# Nanobody substitutions against an archaeal glutaredoxin family protein

The target is a glutaredoxin family protein from Candidatus Bathyarchaeota archaeon.

Target sequence: MGELITVRVEGERSEHGVFVFALSTCGWCKRTKEFLRENDVAFEYVDVDKCTMDEKREVGRILKERDVPLGFPVTIVDDEVVISGFKPDEFREALGL

Starting nanobody, numbered sequentially along the chain: QVQLQESGGGLVQAGGSLRLSCAASGRTISTYSMGWFRKAPGKEREFVAAIRGPLGVTYYADSVKGRFAFSRDNAKNTVYLQMNSLKPEDTAVYYCVANRFLSGRLSDEDNFDYWGQGTQVTVSS

Co-folded model of the target and the binder:
């Protein structure tokens, strides 16, 4: 079983399920995490560069099934909305900010 | 707070099928990781299947992979466990479980704060 182990970030705005695929050294990924924290949004993330090979395969499978372009960050809201890159206007619309 | 109610258990012959349902109330389940654990008499609870809520990705115990299928209906706020090719060793009380965020494995029962009351599945030879 190749489960992802994610990092949970608490926030008062928890009405949406938010997940970020990131790289720990990626500037836009850091900006995305900062944006979510600054808006008090609860979210989970994984730093793919720190994953095992089995975990990286699982990330690849997840993103391929959703036809997501290569590149990080990728933010998924409520298992429906997929936002590629750091896009504050799209984040605000999806999260009701 | 989320409240979980299982249904769909019963008595079935080996080789048969059952579909378990778990209806949630209180909160929309699309933000939750949800799953199923089972407990047979004299055994420890064991992981069966789960979905990581924000991602919508499902995971299965090796003993049920290929036979059981987990699904989620967000409109009905309900998850399902389709159990096919049932064996006597599948006999257990099946518990629906949930947690809003998980740091760690979905196969670890200690990561789930919300538990249903359970539904009995009995598979006769």
């Amino acid at each position: 079983m190749g489960e992802l182990i994610t990092v949970r970030v608490e926030g008062e705005r928890s009405e949406h399920g938010v997940f970020v695929f990131a790289l720990s050294t990626c500037g836009w990924c850091k900006r995305t995490k900062e944006f979510l924290r600054e808006n008090d949004v609860a979210f989970e993330y994984v730093d793919v560069d720190k994953c095992t090979m089995d975990e990286k395969r699982e990330v690849g499978r997840i993103l391929k099934e959703r036809d997501v372009p290569l590149g990080f960050p990728v933010t998924i809201v409520d298992d429906e909305v997929v936002i590629s890159g750091f896009k504050p206007d799209e984040f605000r619309e999806a999260l009701g900010l | 707070q989320v409240q979980l109610q299982e249904s769909g258990g019963g008595l079935v012959q080996a080789g048969g099928s059952l579909r378990l349902s778990c209806a949630a109330s209180g909160r929309t389940i699309s933000t939750y990781s949800m799953g199923w654990f089972r407990k047979a008499p004299g055994k420890e609870r064991e992981f069966v299947a789960a979905i990581r809520g924000p991602l919508g990705v499902t995971y299965y115990a090796d003993s049920v992979k290929g036979r059981f299928a987990f699904s989620r209906d967000n409109a009905k706020n309900t998850v399902y466990l389709q159990m096919n090719s049932l064996k006597p060793e599948d006999t257990a009380v099946y518990y629906c479980v949930a947690n809003r965020f998980l740091s760690g494995r979905l196969s670890d029962e200690d990561n789930f704060d919300y538990w249903g009351q359970g539904t009995q599945v009995t598979v006769s030879s």

Every structure and outcome here is a computed prediction, and none comes from a measurement.

## CDR2 and CDR3 along the target's T6, R8 and E44

The first trial, R52T in CDR2, is predicted to weaken binding. The arginine forms a salt bridge with target E44, hydrogen bonds to the target's L4 backbone and rests against its T6. Threonine has neither that reach nor that charge, which may explain why the variant cannot be placed reliably. The starting nanobody remains the template, meaning the best design so far.

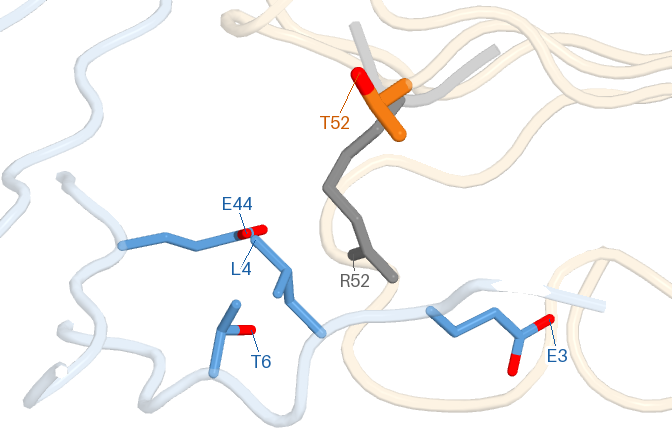
R52T near target E3, L4, T6 and E44, with the old side chain gray, the new one orange and target residues blue. These views use one predicted model apiece and draw its polar contacts as dashes; the description keeps to bonds found in a majority of the models.

Trial 2 combines F101P, G104D and L106R in CDR3, for a predicted loss. In the template, the backbones of F101 and L106 hydrogen bond to target R8 and E3, respectively. Proline removes a backbone NH and restricts the loop, but without a dependable model the blame cannot be assigned.

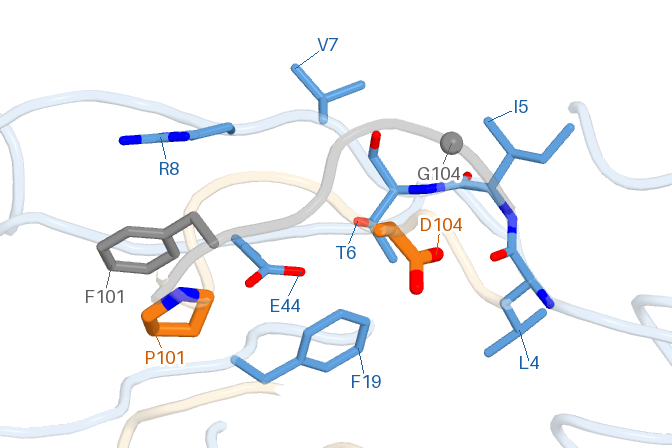
F101P and G104D laid onto the template's pose, near target L4 through R8, F19 and E44.

G53V, the CDR2 substitution in trial 3, is expected to enhance affinity and enters the template. Glycine only grazes target D79, and valine only grazes target E44. Binder P54 gains contact with target E44 and binder F101 with target S14, while binder R52 and F101 each lose a hydrogen bond. Any benefit is probably indirect, perhaps a less flexible loop.

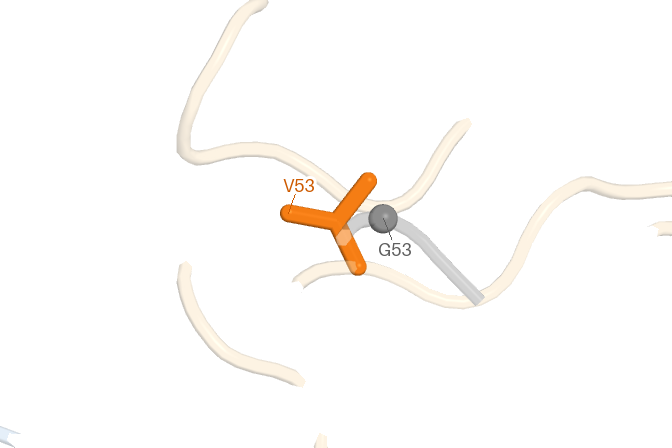
G53V, with no target residue close enough to be drawn.

With P54S in CDR2 and R100K and F101H in CDR3, trial 4 is predicted to bind worse. Serine adds hydrogen bonds to target E44 and the D79 backbone. However, lysine loses the arginine's hydrogen bonds to target S14, and histidine touches target R8 but no longer S14. The CDR3 losses may outweigh the new CDR2 bonds.

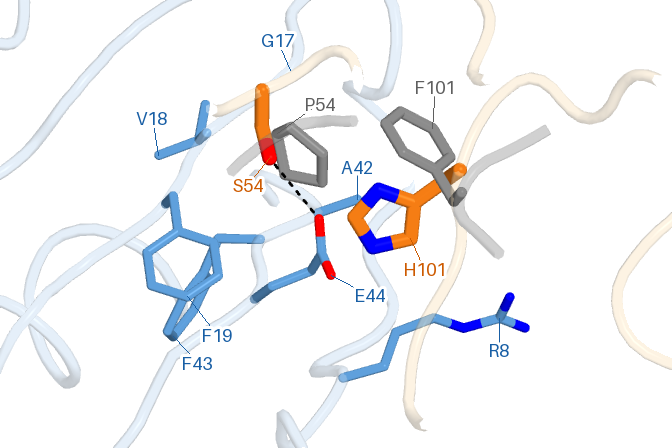
P54S and F101H with target R8, G17, F19 and E44 among the residues drawn.

## The aromatic residues facing target E3 and R8

Trial 5 makes Y59F in CDR2, and the result is a large predicted loss. The tyrosine lies against target E3, and the variant yields no trustworthy pose. Only a hydroxyl is removed, and it has no modelled hydrogen bond to the target, so the contacts do not explain the drop.

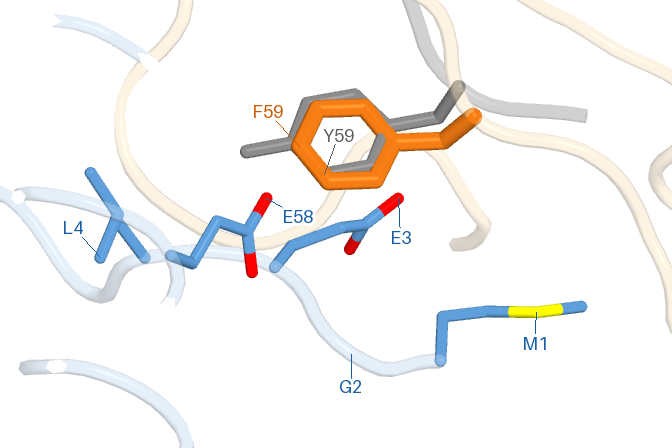
Y59F beside target M1, G2, E3, L4 and E58.

The CDR3 substitutions F101S, S103I and S107A in trial 6 are predicted to weaken binding greatly. F101 leans on target R8 and S14, whereas the two binder serines only brush the target in this template. Losing the ring is a plausible cause, though it is not isolated and the variant's placement is uncertain.

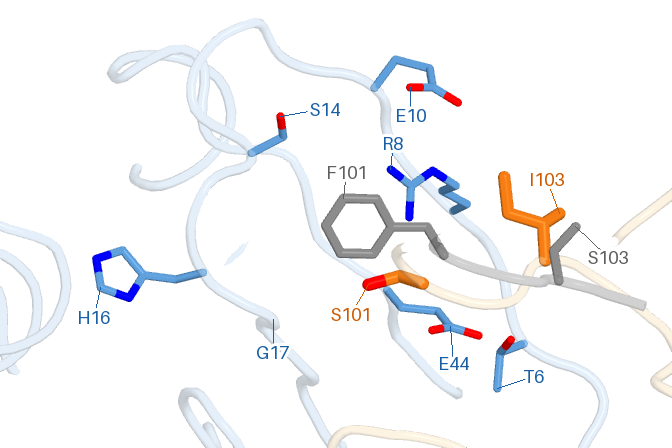
F101S and S103I near target T6, R8, S14 and E44.

Trial 7 tests F101H alone, which is expected to reduce affinity. A smaller, more polar ring may cover target R8 and S14 less well in this template, but there is no reliable complex to confirm it. The template still carries only G53V.

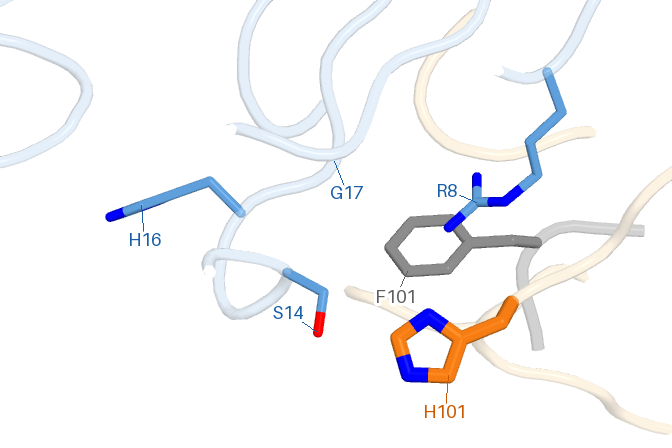
F101H beside target R8, S14, H16 and G17.

## The target's F19 patch and neighbouring backbone

Trial 8 brings L55I in CDR2 together with R100K and I102 in place of leucine (L102I) in CDR3, giving a predicted gain. All three are carried forward. Like leucine, I55 sits against target F19 and F21 and bonds through its backbone to target R66, but it trades target L4 for I76. K100 keeps a hydrogen bond to the target's S14 backbone, and I102 makes only glancing contacts.

Binder R52 also regains its bond to target L4 while losing a salt bridge to E3, and binder P54 gains a backbone bond to target D79. Isoleucine's branching may suit the hydrophobic patch, although the credit cannot be separated.

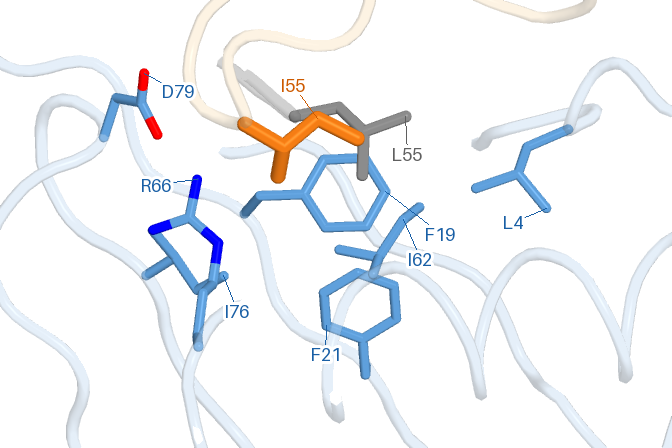
L55I among target L4, F19, F21, I62, R66, I76 and D79.

In trial 9, R52H in CDR2 with I102Q and G104T in CDR3 is expected to reduce affinity sharply. No credible pose emerges. Histidine is unlikely to reproduce the arginine's bonds to target L4, T6 and E44, and threonine could disturb the backbone pairing between binder G104 and target T6.

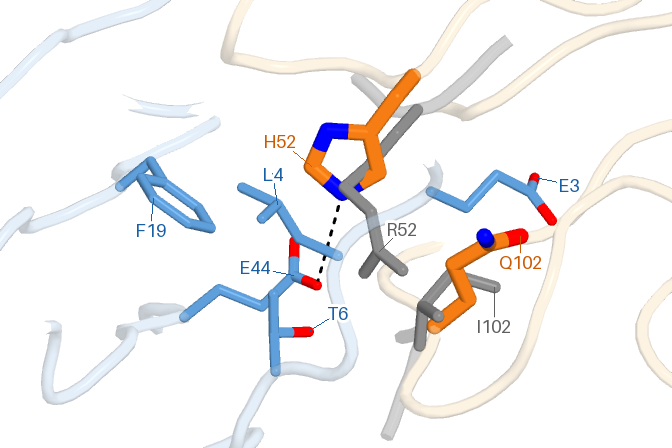
R52H and I102Q near target E3, L4, T6, F19 and E44.

P54S alone, in trial 10, is predicted to strengthen binding and joins the template. Serine gives up proline's packing against target V18 and F19, keeps the contact with G17 and the backbone bond to D79, and adds a hydrogen bond to E44. Binder R52 now reaches target F19. A small hydroxyl seems to suit the nearby carboxylate, which suggests that serine is not the problem in trial 4.

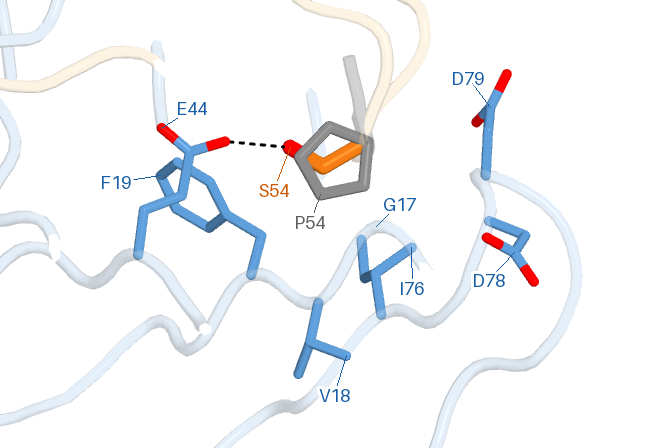
P54S among target G17, V18, F19, E44 and D79.

Trial 11, G56K in CDR2, is predicted to bind far worse. Glycine hardly meets the target, while lysine forms a salt bridge with target D79. Yet binder S54 loses its contact with target G17 and its backbone bond to D79, and binder I55 leaves target I76. The new charge pair appears to cost the loop its close fit.

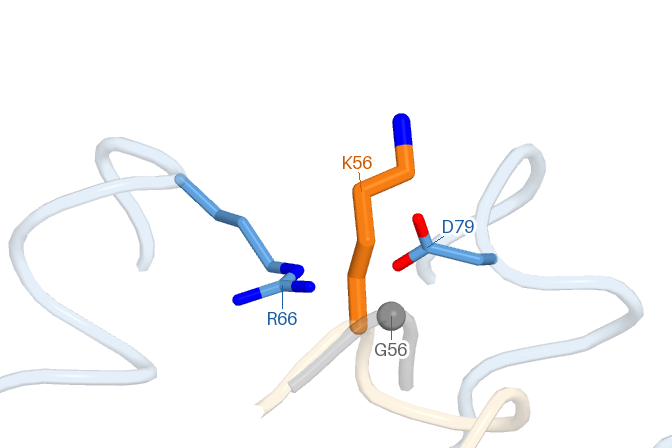
G56K beside target R66 and D79.

A large predicted loss follows S54G, N99T and G104A in trial 12, and the variant has no well-defined pose. Glycine in CDR2 cannot make serine's side-chain bond to target E44. In CDR3, alanine may strain the backbone that G104 presents to target T6, while N99 only skims target R8. The effects cannot be separated.

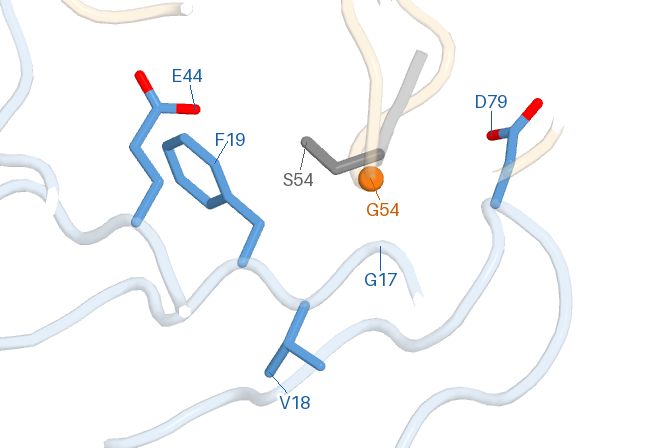
S54G near target G17, V18, F19, E44 and D79.

## The target's N-terminal stretch, E3 to R8

Trial 13 combines Y59F in CDR2 with F101H and L106V in CDR3 and is predicted to bind better, so all three enter the template. H101 keeps the ring's contacts with target R8 and S14 and adds a hydrogen bond to R8. F59 still lies against target E3, and V106 keeps the backbone bond to it. Binder K100 loses its hold on target S14, and binder R52 its packing against target T6.

Y59F and F101H are each a predicted loss alone on an earlier template, so context matters. Either L106V or the substitutions adopted in between could help accommodate them, but no variant settles this.

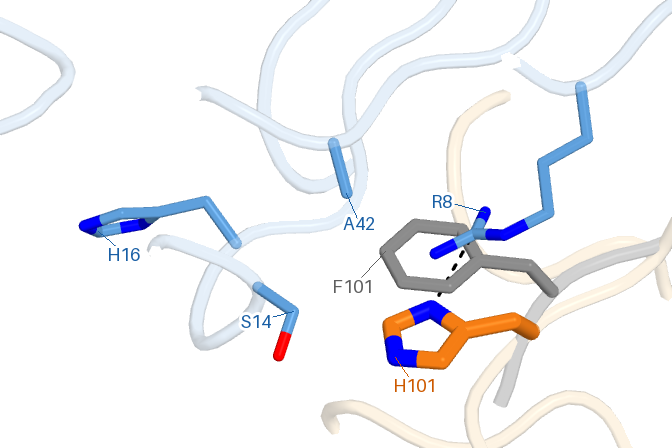
F101H beside target R8, S14, H16 and A42.

F59L in CDR2 with I102L and G104P in CDR3, trial 14, is predicted to weaken binding severely. L59 still touches target E3, and P104 retains a backbone bond to target T6, though it lacks glycine's NH. L102 now engages target R8, F43 and E44, but binder H101 and S103 both lose R8. The loop seems to rearrange, with the new contacts failing to repay the old.

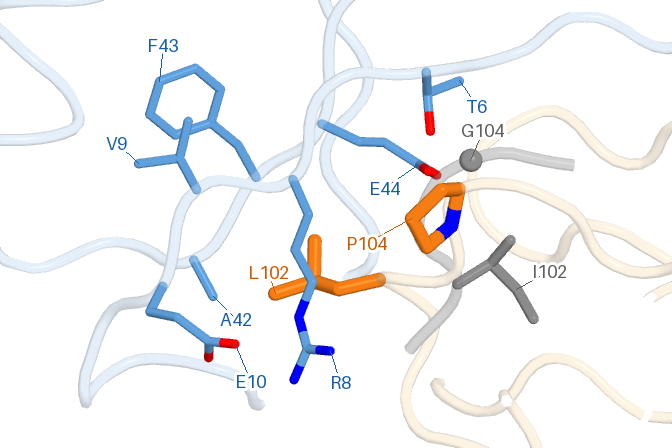
I102L and G104P near target T6, R8, F43 and E44.

Trial 15 makes S107N in CDR3, a large predicted loss. Serine hydrogen bonds to target E3 through both backbone and side chain. The longer amide may not fit that geometry, although the variant cannot be positioned well enough to check.

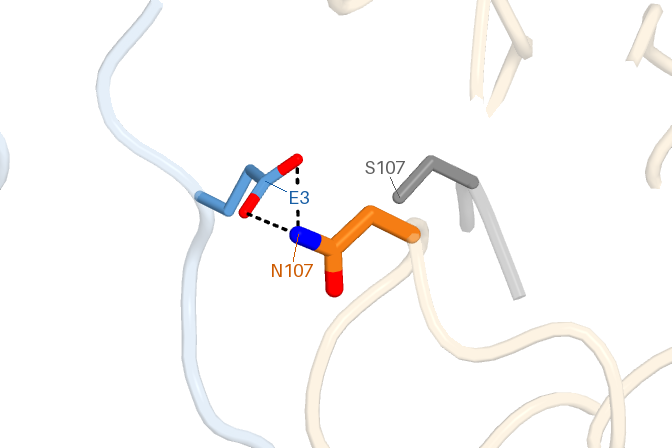
S107N beside target E3.

## The CDR2 tip between target E44 and D79

S54P in trial 16 is expected to reduce affinity greatly. Proline touches more of the target, including V18, F19 and D78, and framework residue R72 gains a salt bridge to target D79. But the hydrogen bond to target E44 disappears, binder R52 leaves target F19, and binder I55 leaves target I76. As in trial 10, serine appears to help its neighbours sit well.

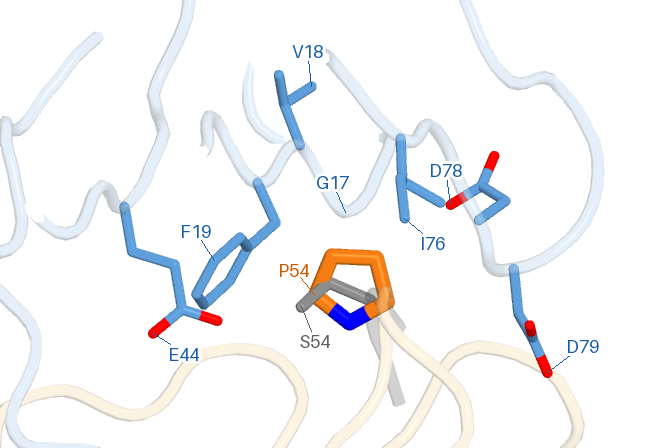
S54P among target G17, V18, F19, E44, I76, D78 and D79.

Trial 17 restores starting residues through I55L, H101F and I102L, and is predicted to bind much worse. L55 misses target I76, F101 lacks the hydrogen bond to target R8, and position 102 stays peripheral. Binder S54 also loses its backbone bond to target D79. Binder K100 recovers a bond to target S14, apparently too little to compensate.

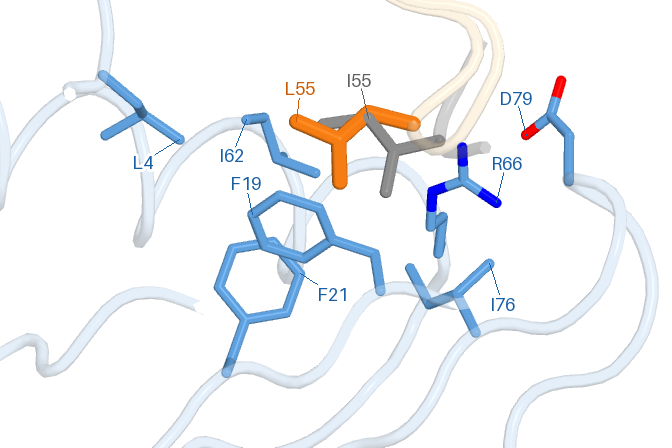
I55L among target L4, F19, F21, I62, R66, I76 and D79.

V53G in trial 18 gives a predicted loss. Neither residue does more than graze the target. With glycine, binder T31, R52 and R72 pick up contacts, but R52 leaves target F19, and binder S54 and H101 lose their hydrogen bonds to target E44 and R8, respectively. Together with trial 3, this suggests that valine works by shaping the loop.

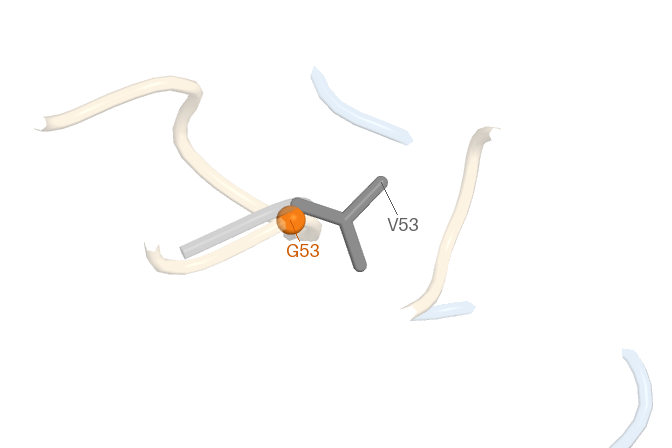
V53G, with no target residue near enough to appear.

## The whole interface

The best design is the template from trial 13, which has a confidently modelled interface and is predicted to bind far better than the start. It carries G53V, P54S, L55I, Y59F, R100K, F101H, L102I and L106V.

Its sequence: QVQLQESGGGLVQAGGSLRLSCAASGRTISTYSMGWFRKAPGKEREFVAAIRVSIGVTFYADSVKGRFAFSRDNAKNTVYLQMNSLKPEDTAVYYCVANKHISGRVSDEDNFDYWGQGTQVTVSS

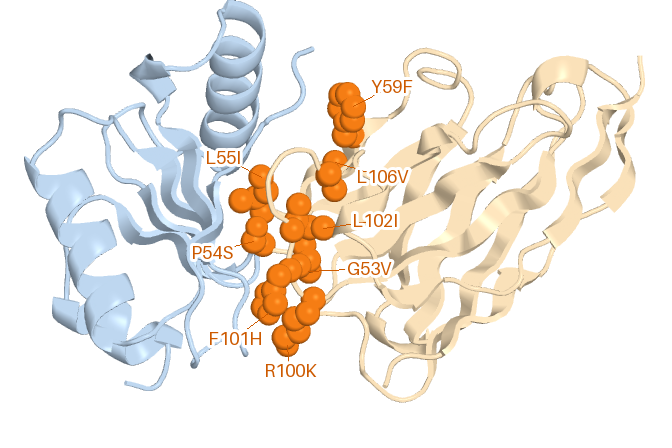
The final complex, with the target pale blue, the binder pale orange and side chains that differ from the start as orange spheres.

In CDR2, the predictions favor a long, positive arginine at 52 to reach target L4, T6 and E44, valine over glycine at 53, and a small hydrogen-bonding serine at 54 for target E44. Hydrophobic side chains follow, with binder I55 on target F19, F21 and I76, and binder V57 on target I62. An aromatic ring at 59 lies against target E3.

In CDR3, they favor a ring at 101 against target R8 and S14, glycine at 104 for backbone pairing with target T6, and serine at 107, which holds target E3 together with the backbone of 106. The preferred rings at 59 and 101 appear to depend on the surrounding sequence.

The predictions argue against shortening binder R52, enlarging G56, G104 or S107, and putting proline at 54, 101 or 104, although the evidence on 104 and on proline at 101 comes only from combined substitutions. They also disfavor an extra salt bridge or broader packing when it displaces the contacts that neighbouring residues already make.